Design review: a minibinder for Oceanotoga thioredoxin

The target is a thioredoxin from Oceanotoga, one of a family of small proteins that exchange disulfide bonds with their partners. The binder is a single-domain minibinder of 92 residues. Every structure and every binding effect described here was calculated, and none was measured in the laboratory.

Target sequence: MNLKYFISENCGVCHAMEPKIKKIAEELKINFEVFEISKNKEISGQLLIFTVPVLILFNDNLEIKRWVRNFSMIELKKYLIDYKSYFI

Starting binder sequence: GADYTVRIIRPKKDGKEFTIEVYEDASGRVALWPTGDDDDFAVFYDGDTPVYLPNVDLDTAVENTIRAVRAAFGDDVEITVTSEPRRRRLRQ

The target site combines helix residues Ile37, Lys41, Glu42, Ser44, Gly45 and Gln46, strand residues Glu63, Arg66 and Val68, and loop residues Leu48, Ile49, Phe50, Thr51 and Arg69. Target Phe50 is its greasy centre, with charged residues around it. In the starting model, binder Ile20, Phe41, Phe44, Tyr45, Thr65, Ala68 and Val69 all contact Phe50. Binder Val51, Leu53 and Pro54 lie against Gln46, and binder Asp46 forms a salt bridge with target Lys41. This starting design is the first reference.

1. Introducing Phe44 to Trp and Val69 to Glu into the binder is predicted to decrease its affinity for the target. The reference stays. Phe44, in a loop, touches target Ile37, Ile49, Phe50 and Thr51; Trp44 keeps only Phe50. On helix 1, Val69 rests on Phe50, while Glu69 just grazes it. Binder Tyr45 and Thr65 also lose Phe50. A likely factor is that a charged Glu suits greasy Phe50 poorly, though the two replacements are not separated.

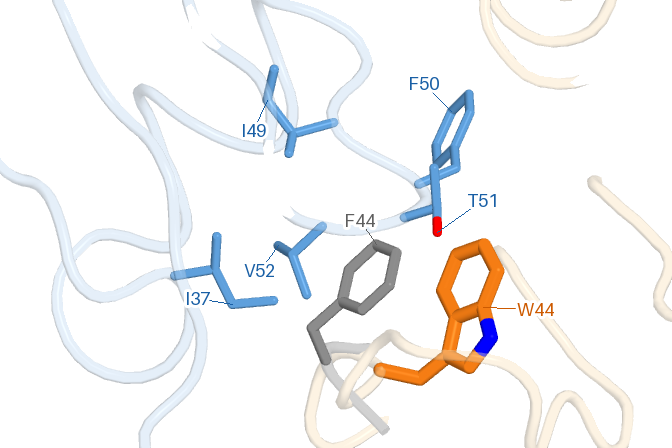
Replacement of binder Phe44 by Trp, old side chain gray, new one orange, with target Ile37, Ile49, Phe50, Thr51 and Val52 in blue. Each close-up shows one of several predicted models, with close polar atoms joined by dashes; only those that persist from model to model count as bonds in the text.

2. Once Phe41 to Met and Ala68 to Trp are introduced, the interaction between this binder and the target is predicted to weaken greatly. The reference stays. Loop residue Phe41 covers target Phe50, and helix residue Ala68 fits against Leu48 and Phe50. The model finds no trustworthy placement for the candidate, so there are no new contacts to read. Trp68 may simply be too bulky for the space Ala68 occupies.

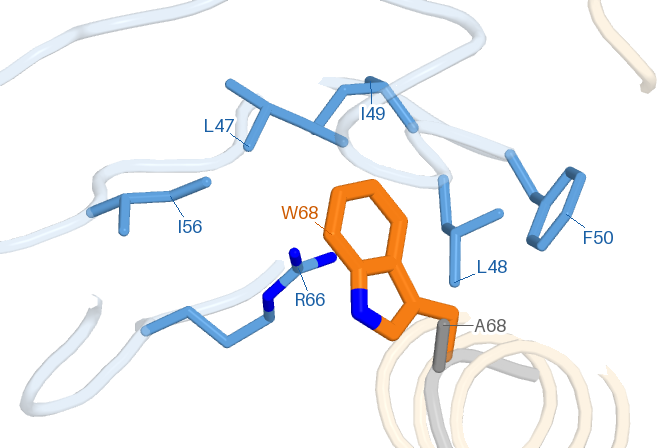
Binder Ala68 to Trp, laid onto the earlier design's pose, near target Leu48, Phe50 and Arg66.

3. With the starting design as the baseline, Phe41 to Gln and Val51 to Pro are expected to lower affinity for the target. The reference stays. The binder shifts, and Gln41 leaves Phe50 for target Val13, Val52 and Arg69, with hydrogen bonds to Thr51 and Val52. In its loop, Val51 touches Gly45 and Gln46; Pro51 touches Lys41 and Gly45. Binder Tyr45 loses both Gly45 and Phe50. The new polar contacts probably do not repay the lost greasy ones.

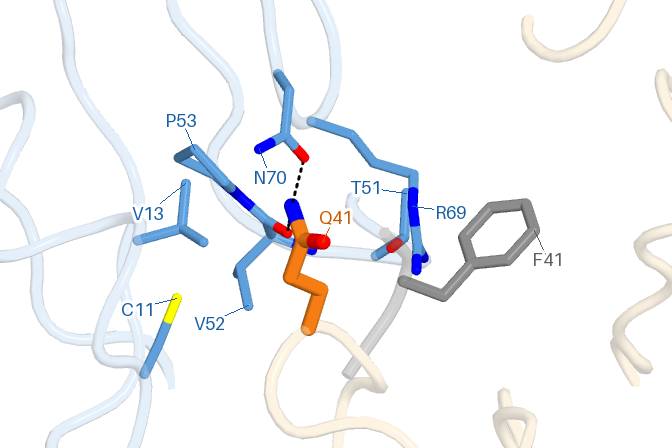
Binder Phe41 to Gln, with the old binder laid onto the new pose, near target Val13, Thr51, Val52 and Arg69.

4. Introducing Ile20 to Val, Phe41 to Tyr, Ala68 to Leu and Val69 to Ala into the binder is predicted to decrease its affinity for the target severely. The reference stays. These residues, on strand 2, a loop and helix 1, all meet Phe50 in the reference, and Ala68 also meets Leu48. No reliable pose emerges for the candidate. Changing the size of four neighbours around one aromatic ring may upset their fit, but no single replacement can be blamed.

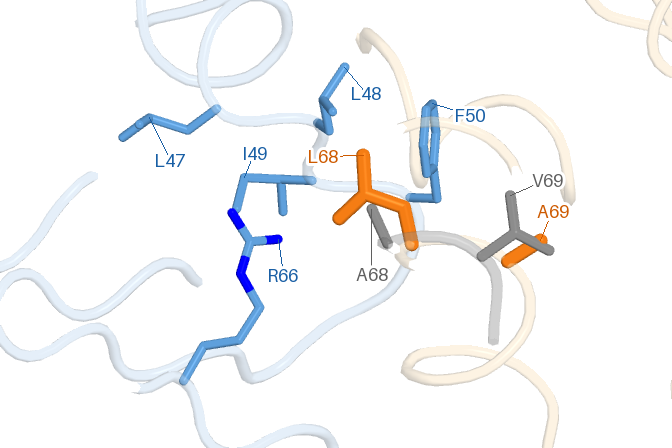
Binder Ala68 to Leu and Val69 to Ala, laid onto the earlier design's pose, near target Leu48, Phe50 and Arg66.

5. Once Phe41 to Thr, Asp46 to Glu, Val51 to Thr and Phe73 to Asp are introduced, the interaction between this binder and the target is predicted to weaken greatly. The reference stays. Three of these are loop positions: Phe41 on Phe50, Asp46 paired with Lys41, and Val51 on Gly45 and Gln46. Phe73, on helix 1, lies on Thr51. The candidate has no dependable pose. Three greasy side chains become more polar, which plausibly costs burial.

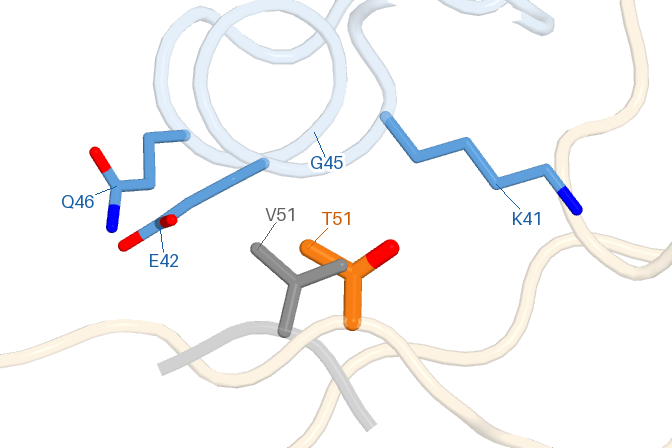
Binder Val51 to Thr, near target Lys41, Glu42, Gly45 and Gln46.

6. With the starting design still the baseline, Val43 to Lys, Leu53 to Ile, Ala68 to Leu and Ala71 to Glu are expected to lower affinity for the target by a wide margin. The reference stays. Loop residue Val43 has no steady partner, Leu53 lies on Gln46, Ala68 on Leu48 and Phe50, and Ala71 lightly brushes Arg66 and Val68 from helix 1. The model cannot settle the candidate. Leu68 is again larger than Ala, a possible source of crowding, but four replacements are mixed here.

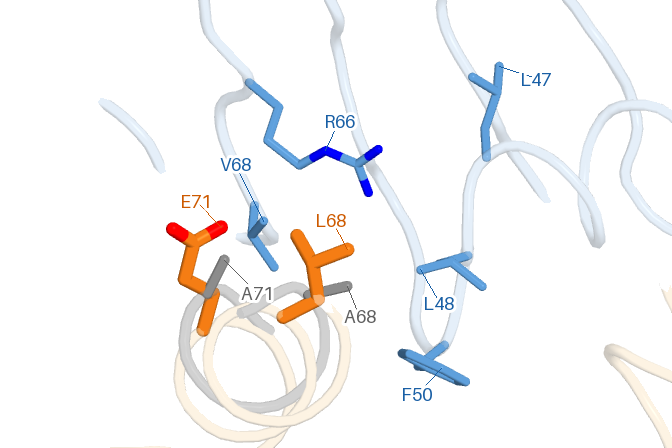
Binder Ala68 to Leu and Ala71 to Glu, near target Leu48, Phe50, Arg66 and Val68.

7. Introducing Leu32 to Ala and Phe41 to Tyr into the binder is predicted to decrease its affinity for the target severely. The reference stays. Leu32, on strand 3, covers target Leu48, while Phe41 covers Phe50. The candidate yields no credible pose. Ala32 is too short to replace much of leucine's greasy surface, which may contribute; the share due to Tyr41 is unknown.

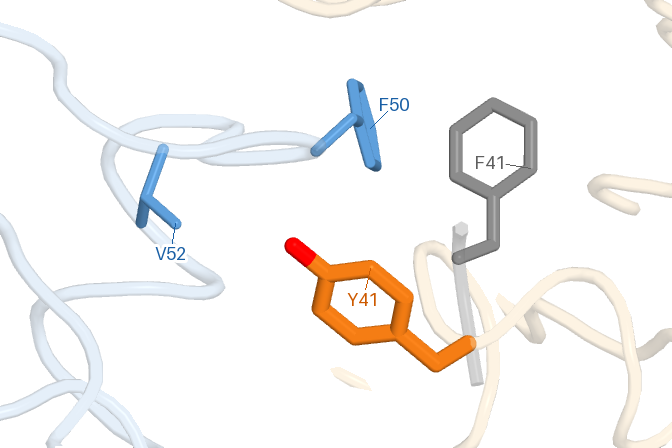
Binder Phe41 to Tyr, laid onto the earlier design's pose, near target Phe50 and Val52.

8. Once Phe41 to Met and Ala71 to Glu are introduced, the interaction between this binder and the target is predicted to strengthen. Both carry forward in a new reference. Met41 only skims Phe50, where Phe41 had covered it, and Glu71 still only brushes Arg66 and Val68. Elsewhere, binder Phe18 and Phe73 gain contact with Phe50. Negative Glu71 near positive Arg66 may help, although no salt bridge is modelled.

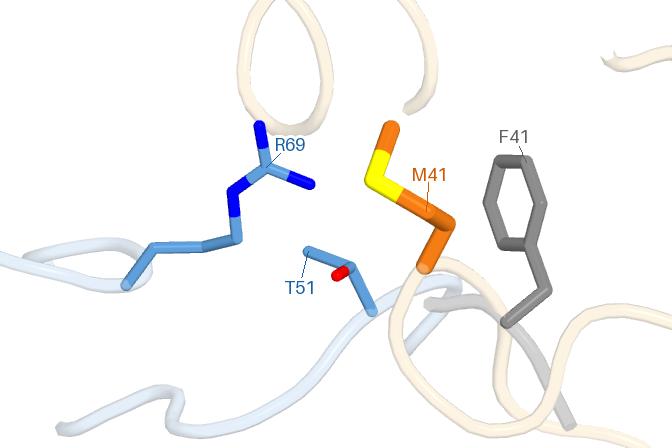
Binder Phe41 to Met, with the old binder laid onto the new pose, near target Thr51 and Arg69.

9. With that design as the baseline, Phe44 to Asp and Ala68 to Arg are expected to raise affinity for the target. Both are kept, and the reference now carries Met41, Asp44, Arg68 and Glu71. Phe44 had only a faint contact with Ile37 in this reference, and Asp44 has none. Arg68 keeps Leu48 and Phe50, adds Arg66, and forms a salt bridge with target Glu63. That opposite-charge pairing may outweigh the like charge of nearby Arg66.

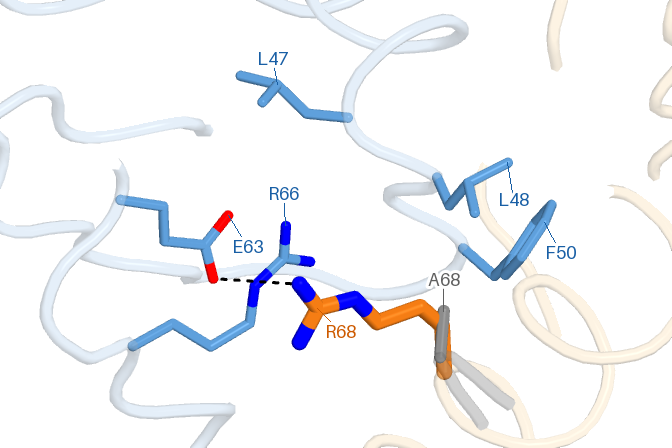
Binder Ala68 to Arg, near target Leu48, Phe50, Glu63 and Arg66.

10. Introducing Val51 to Ala and Val69 to Ala into the binder is predicted to decrease its affinity for the target severely. The reference stays. Val51 touches Glu42, Gly45 and Gln46; Ala51 keeps only Gly45. Ala69 still reaches Phe50. Met41 gains Val13, Thr51 and Val52, but Phe18 loses Phe50 and Tyr45 loses Ser44. Both new side chains are smaller, so reduced greasy contact is a reasonable inference.

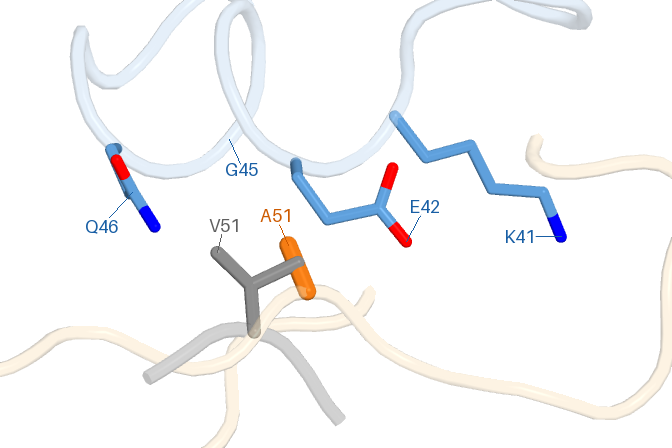
Binder Val51 to Ala, near target Lys41, Glu42, Gly45 and Gln46.

11. Once Val43 to Ser and Arg68 to Tyr are introduced, the interaction between this binder and the target is predicted to weaken greatly. The reference stays. Val43 now touches Ile37, Phe50, Thr51 and Val52, with a backbone-to-backbone hydrogen bond to Phe50. Arg68 holds Glu63 as well as Leu48, Phe50 and Arg66. No pose can be trusted for the candidate. Tyr68 lacks the positive charge that pairs with Glu63, a probable loss.

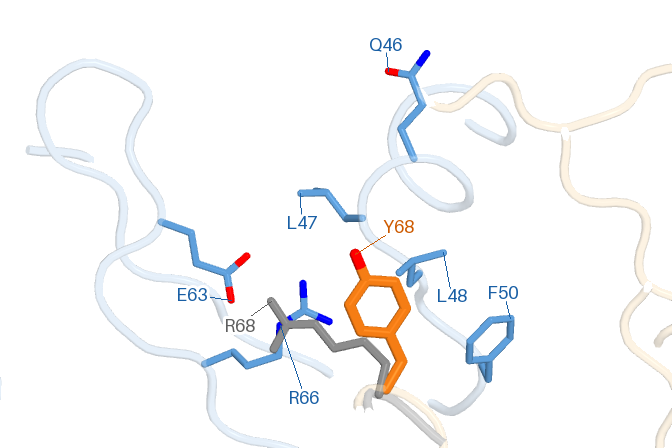
Binder Arg68 to Tyr, laid onto the earlier design's pose, near target Leu48, Phe50, Glu63 and Arg66.

12. With the same reference as the baseline, Val43 to Leu, Tyr45 to Asp, Val51 to Ile and Arg68 to Val are expected to lower affinity for the target by a wide margin. The reference stays. Loop residue Tyr45 covers Ile37, Lys41, Ser44 and Gly45, and its side chain hydrogen-bonds to the backbone of Ser44, Gly45 and Ile49. Val43 sits on Phe50 and its neighbours, Val51 on Glu42, Gly45 and Gln46, and Arg68 pairs with Glu63. The candidate has no firm pose. Asp45 lacks tyrosine's broad ring, a likely cost among several.

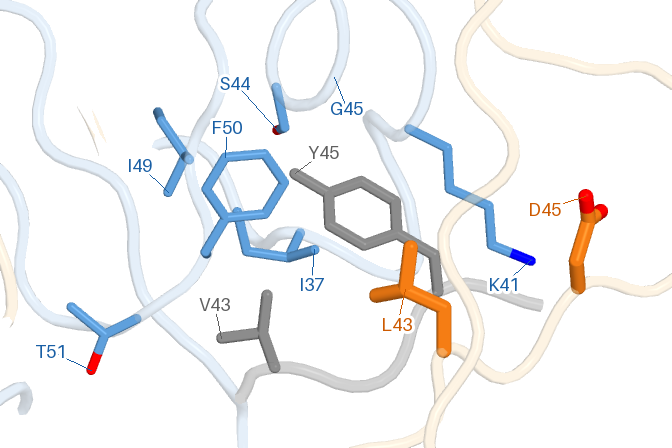
Binder Tyr45 to Asp and Val43 to Leu, laid onto the earlier design's pose, near target Ile37, Lys41, Ser44, Gly45 and Phe50.

13. Introducing Tyr45 to His and Phe73 to Leu into the binder is predicted to decrease its affinity for the target severely. The reference stays. Tyr45 has the broad contacts just described, and Phe73 covers Phe50 and Thr51 from helix 1. The model offers no convincing pose for the candidate. His45 and Leu73 are both smaller than the residues they replace, so they may fill the site less well.

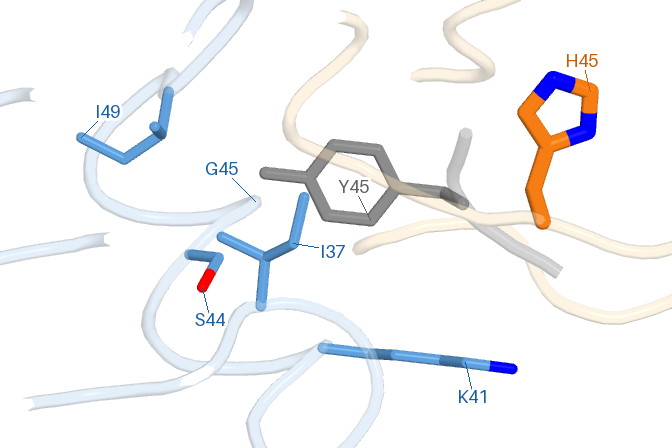
Binder Tyr45 to His, near target Ile37, Lys41, Ser44, Gly45 and Ile49.

14. Once Val43 to Tyr and Leu53 to Ser are introduced, the interaction between this binder and the target is predicted to weaken greatly. The reference stays. Tyr43 keeps Ile37 and the backbone pairing with Phe50, and reaches Ser8, but loses its side-chain contacts with Phe50, Thr51 and Val52. Ser53 exchanges greasy contact with Gln46 for a backbone hydrogen bond. Binder Arg29 gains a salt bridge with Glu42, yet Tyr45 loses its bonds to Ser44 and Gly45. Tyr43 is probably too large to sit as Val43 does.

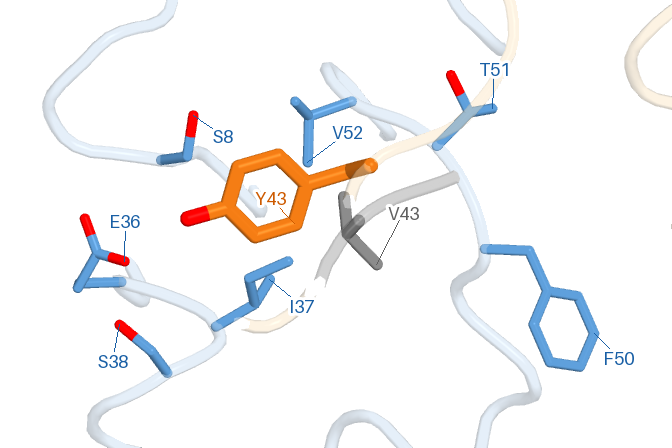
Binder Val43 to Tyr, near target Ser8, Ile37, Phe50, Thr51 and Val52.

15. With the reference unchanged as the baseline, Asn64 to Tyr and Phe73 to Trp are expected to lower affinity for the target by a wide margin. The reference stays. Both positions are on helix 1: Asn64 merely skirts Leu48, whereas Phe73 covers Phe50 and Thr51. No pose is reliable for the candidate. Both new side chains are larger, so crowding is possible, but the contacts cannot confirm it.

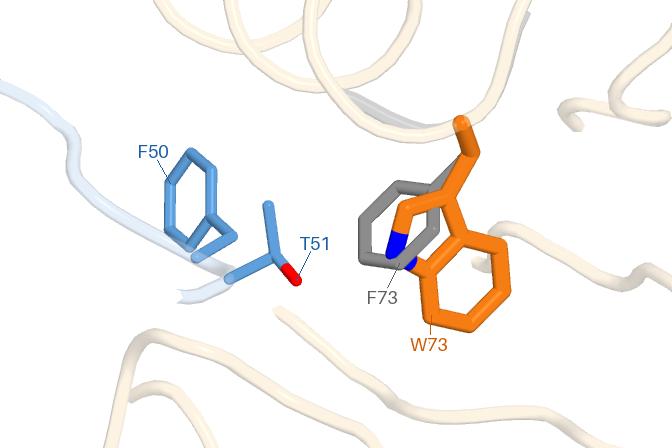
Binder Phe73 to Trp, laid onto the earlier design's pose, near target Phe50 and Thr51.

16. Introducing Val51 to Ala and Pro54 to Gly into the binder is predicted to decrease its affinity for the target. The reference stays. Ala51 has only faint contact with Lys41 and Gly45, and Gly54 gives up Pro54's contact with Gln46. Tyr45 also loses its bonds to Ser44 and Gly45. New contacts from Leu32 to Leu48, and from the backbones of Asp40 and Met41 to Arg69 and Thr51, do not compensate. Both replacements remove greasy surface, the likeliest reason.

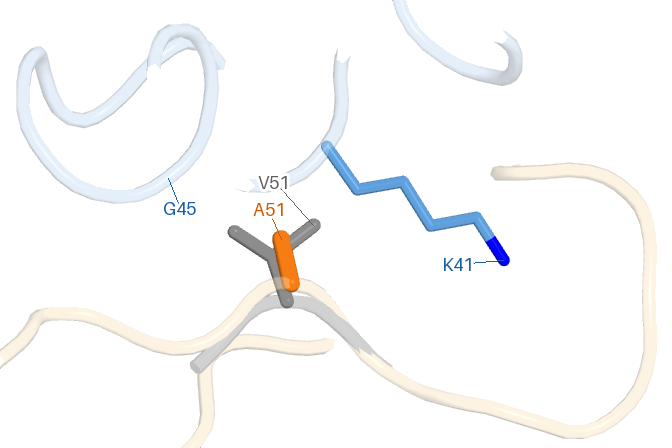
Binder Val51 to Ala, with the old binder laid onto the new pose, near target Lys41 and Gly45.

17. Once Val43 to Phe and Arg68 to Val are introduced, the interaction between this binder and the target is predicted to weaken greatly. The reference stays. Phe43 keeps Ile37 and Phe50 but loses Thr51, Val52 and the backbone pairing. Val68 still touches Leu48, Phe50 and Arg66, but no longer pairs with Glu63. Phe18 leaves Phe50, and Tyr45 loses its bonds to Ser44 and Gly45. The missing charge at position 68 is a plausible part of the cost.

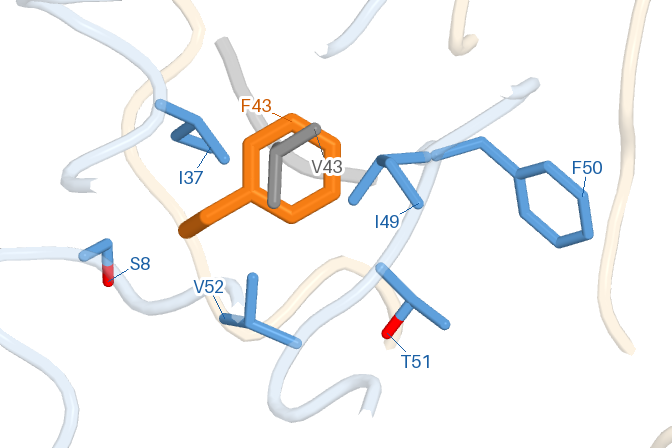
Binder Val43 to Phe, near target Ile37, Ile49, Phe50, Thr51 and Val52.

18. With the reference as the baseline, Pro34 to Ala, Met41 to Phe, Val43 to Pro and Asp44 to Glu are expected to raise affinity for the target. All four carry forward, joining Arg68 and Glu71. Ala34, on strand 3, and Phe41 have no steady target contact. Pro43 keeps Ile37, Phe50 and Thr51, and the backbone of Glu44 bonds to Lys41. Tyr45 and Ala72 gain Phe50, and Leu53 gains Leu48, while Tyr45 loses its bond to Gly45, Val51 loses Glu42 and Phe73 loses Thr51. The contacts do not show which replacement matters most.

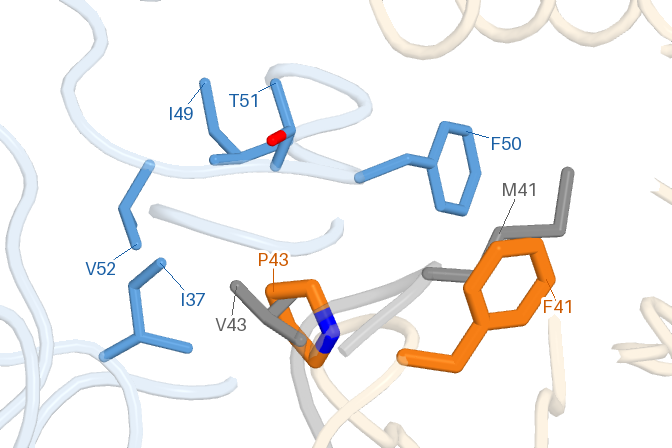
Binder Val43 to Pro and Met41 to Phe, near target Ile37, Ile49, Phe50, Thr51 and Val52.

19. Introducing Tyr45 to Arg and Glu71 to Arg into the binder is predicted to decrease its affinity for the target severely. The reference stays. Tyr45 covers Ile37, Lys41, Ser44, Gly45 and Phe50, and its side chain bonds to the backbone of Ile49; Glu71 brushes Arg66 and Val68. The candidate has no dependable pose. Both replacements place positive charge near positive target residues, Lys41 and Arg66, so repulsion is a fair inference.

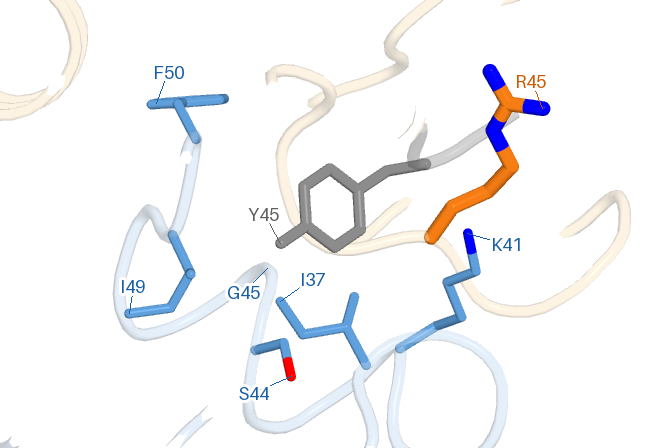
Binder Tyr45 to Arg, laid onto the earlier design's pose, near target Ile37, Lys41, Ser44, Gly45, Ile49 and Phe50.

The best design is therefore the candidate from paragraph 18. It differs from the start by Pro34 to Ala, Val43 to Pro, Phe44 to Glu, Ala68 to Arg and Ala71 to Glu; position 41 is Phe again. Its predicted binding is far better than the starting design's, and its modelled interface is confident.

Final binder sequence: GADYTVRIIRPKKDGKEFTIEVYEDASGRVALWATGDDDDFAPEYDGDTPVYLPNVDLDTAVENTIRRVREAFGDDVEITVTSEPRRRRLRQ

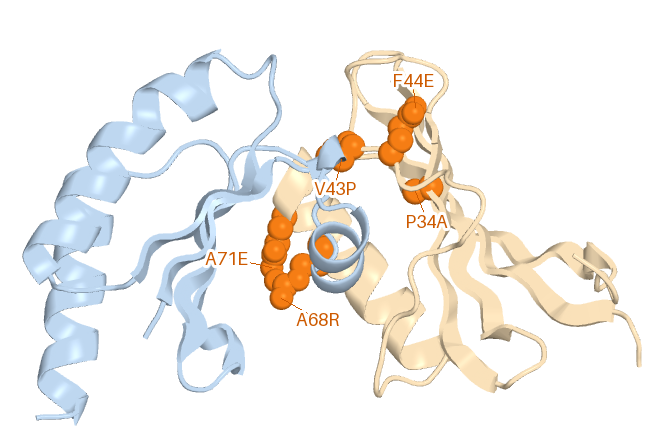
The whole final complex, target pale blue and binder pale orange, with the side chains that differ from the start shown as orange spheres.

What this target wants, as far as the predictions go, is a greasy cover over Phe50 with polar and charged contacts around it. Binder Phe18, Ile20, Pro43, Tyr45, Thr65, Arg68, Val69 and Ala72 supply that cover in the final model.

Position 45 favors Tyr: candidates with Asp, His or Arg there all fall far behind, though always alongside other replacements. Position 68 favors Arg, which reaches Glu63 while keeping Leu48 and Phe50; candidates with Trp, Leu, Tyr or Val there do badly. Position 43 favors compact, greasy Pro or Val over Lys, Ser, Leu, Tyr or Phe, again with partners confusing the picture.

Along the edge by Gln46, the predictions favor keeping Val51, Leu53 and Pro54. Position 73 favors Phe over Asp, Leu or Trp, and position 69 favors Val over Glu or Ala. Position 44 accepts an acidic residue, and Glu71 suits the neighbourhood of Arg66. Position 41 gives no clear rule, since both Met and Phe appear in improved designs.

The things to avoid are extra bulk on helix 1 against Leu48 and Phe50, lost greasy surface near Gln46, and positive charge beside Lys41. Because every candidate combines replacements, testing them singly would be the most useful next step.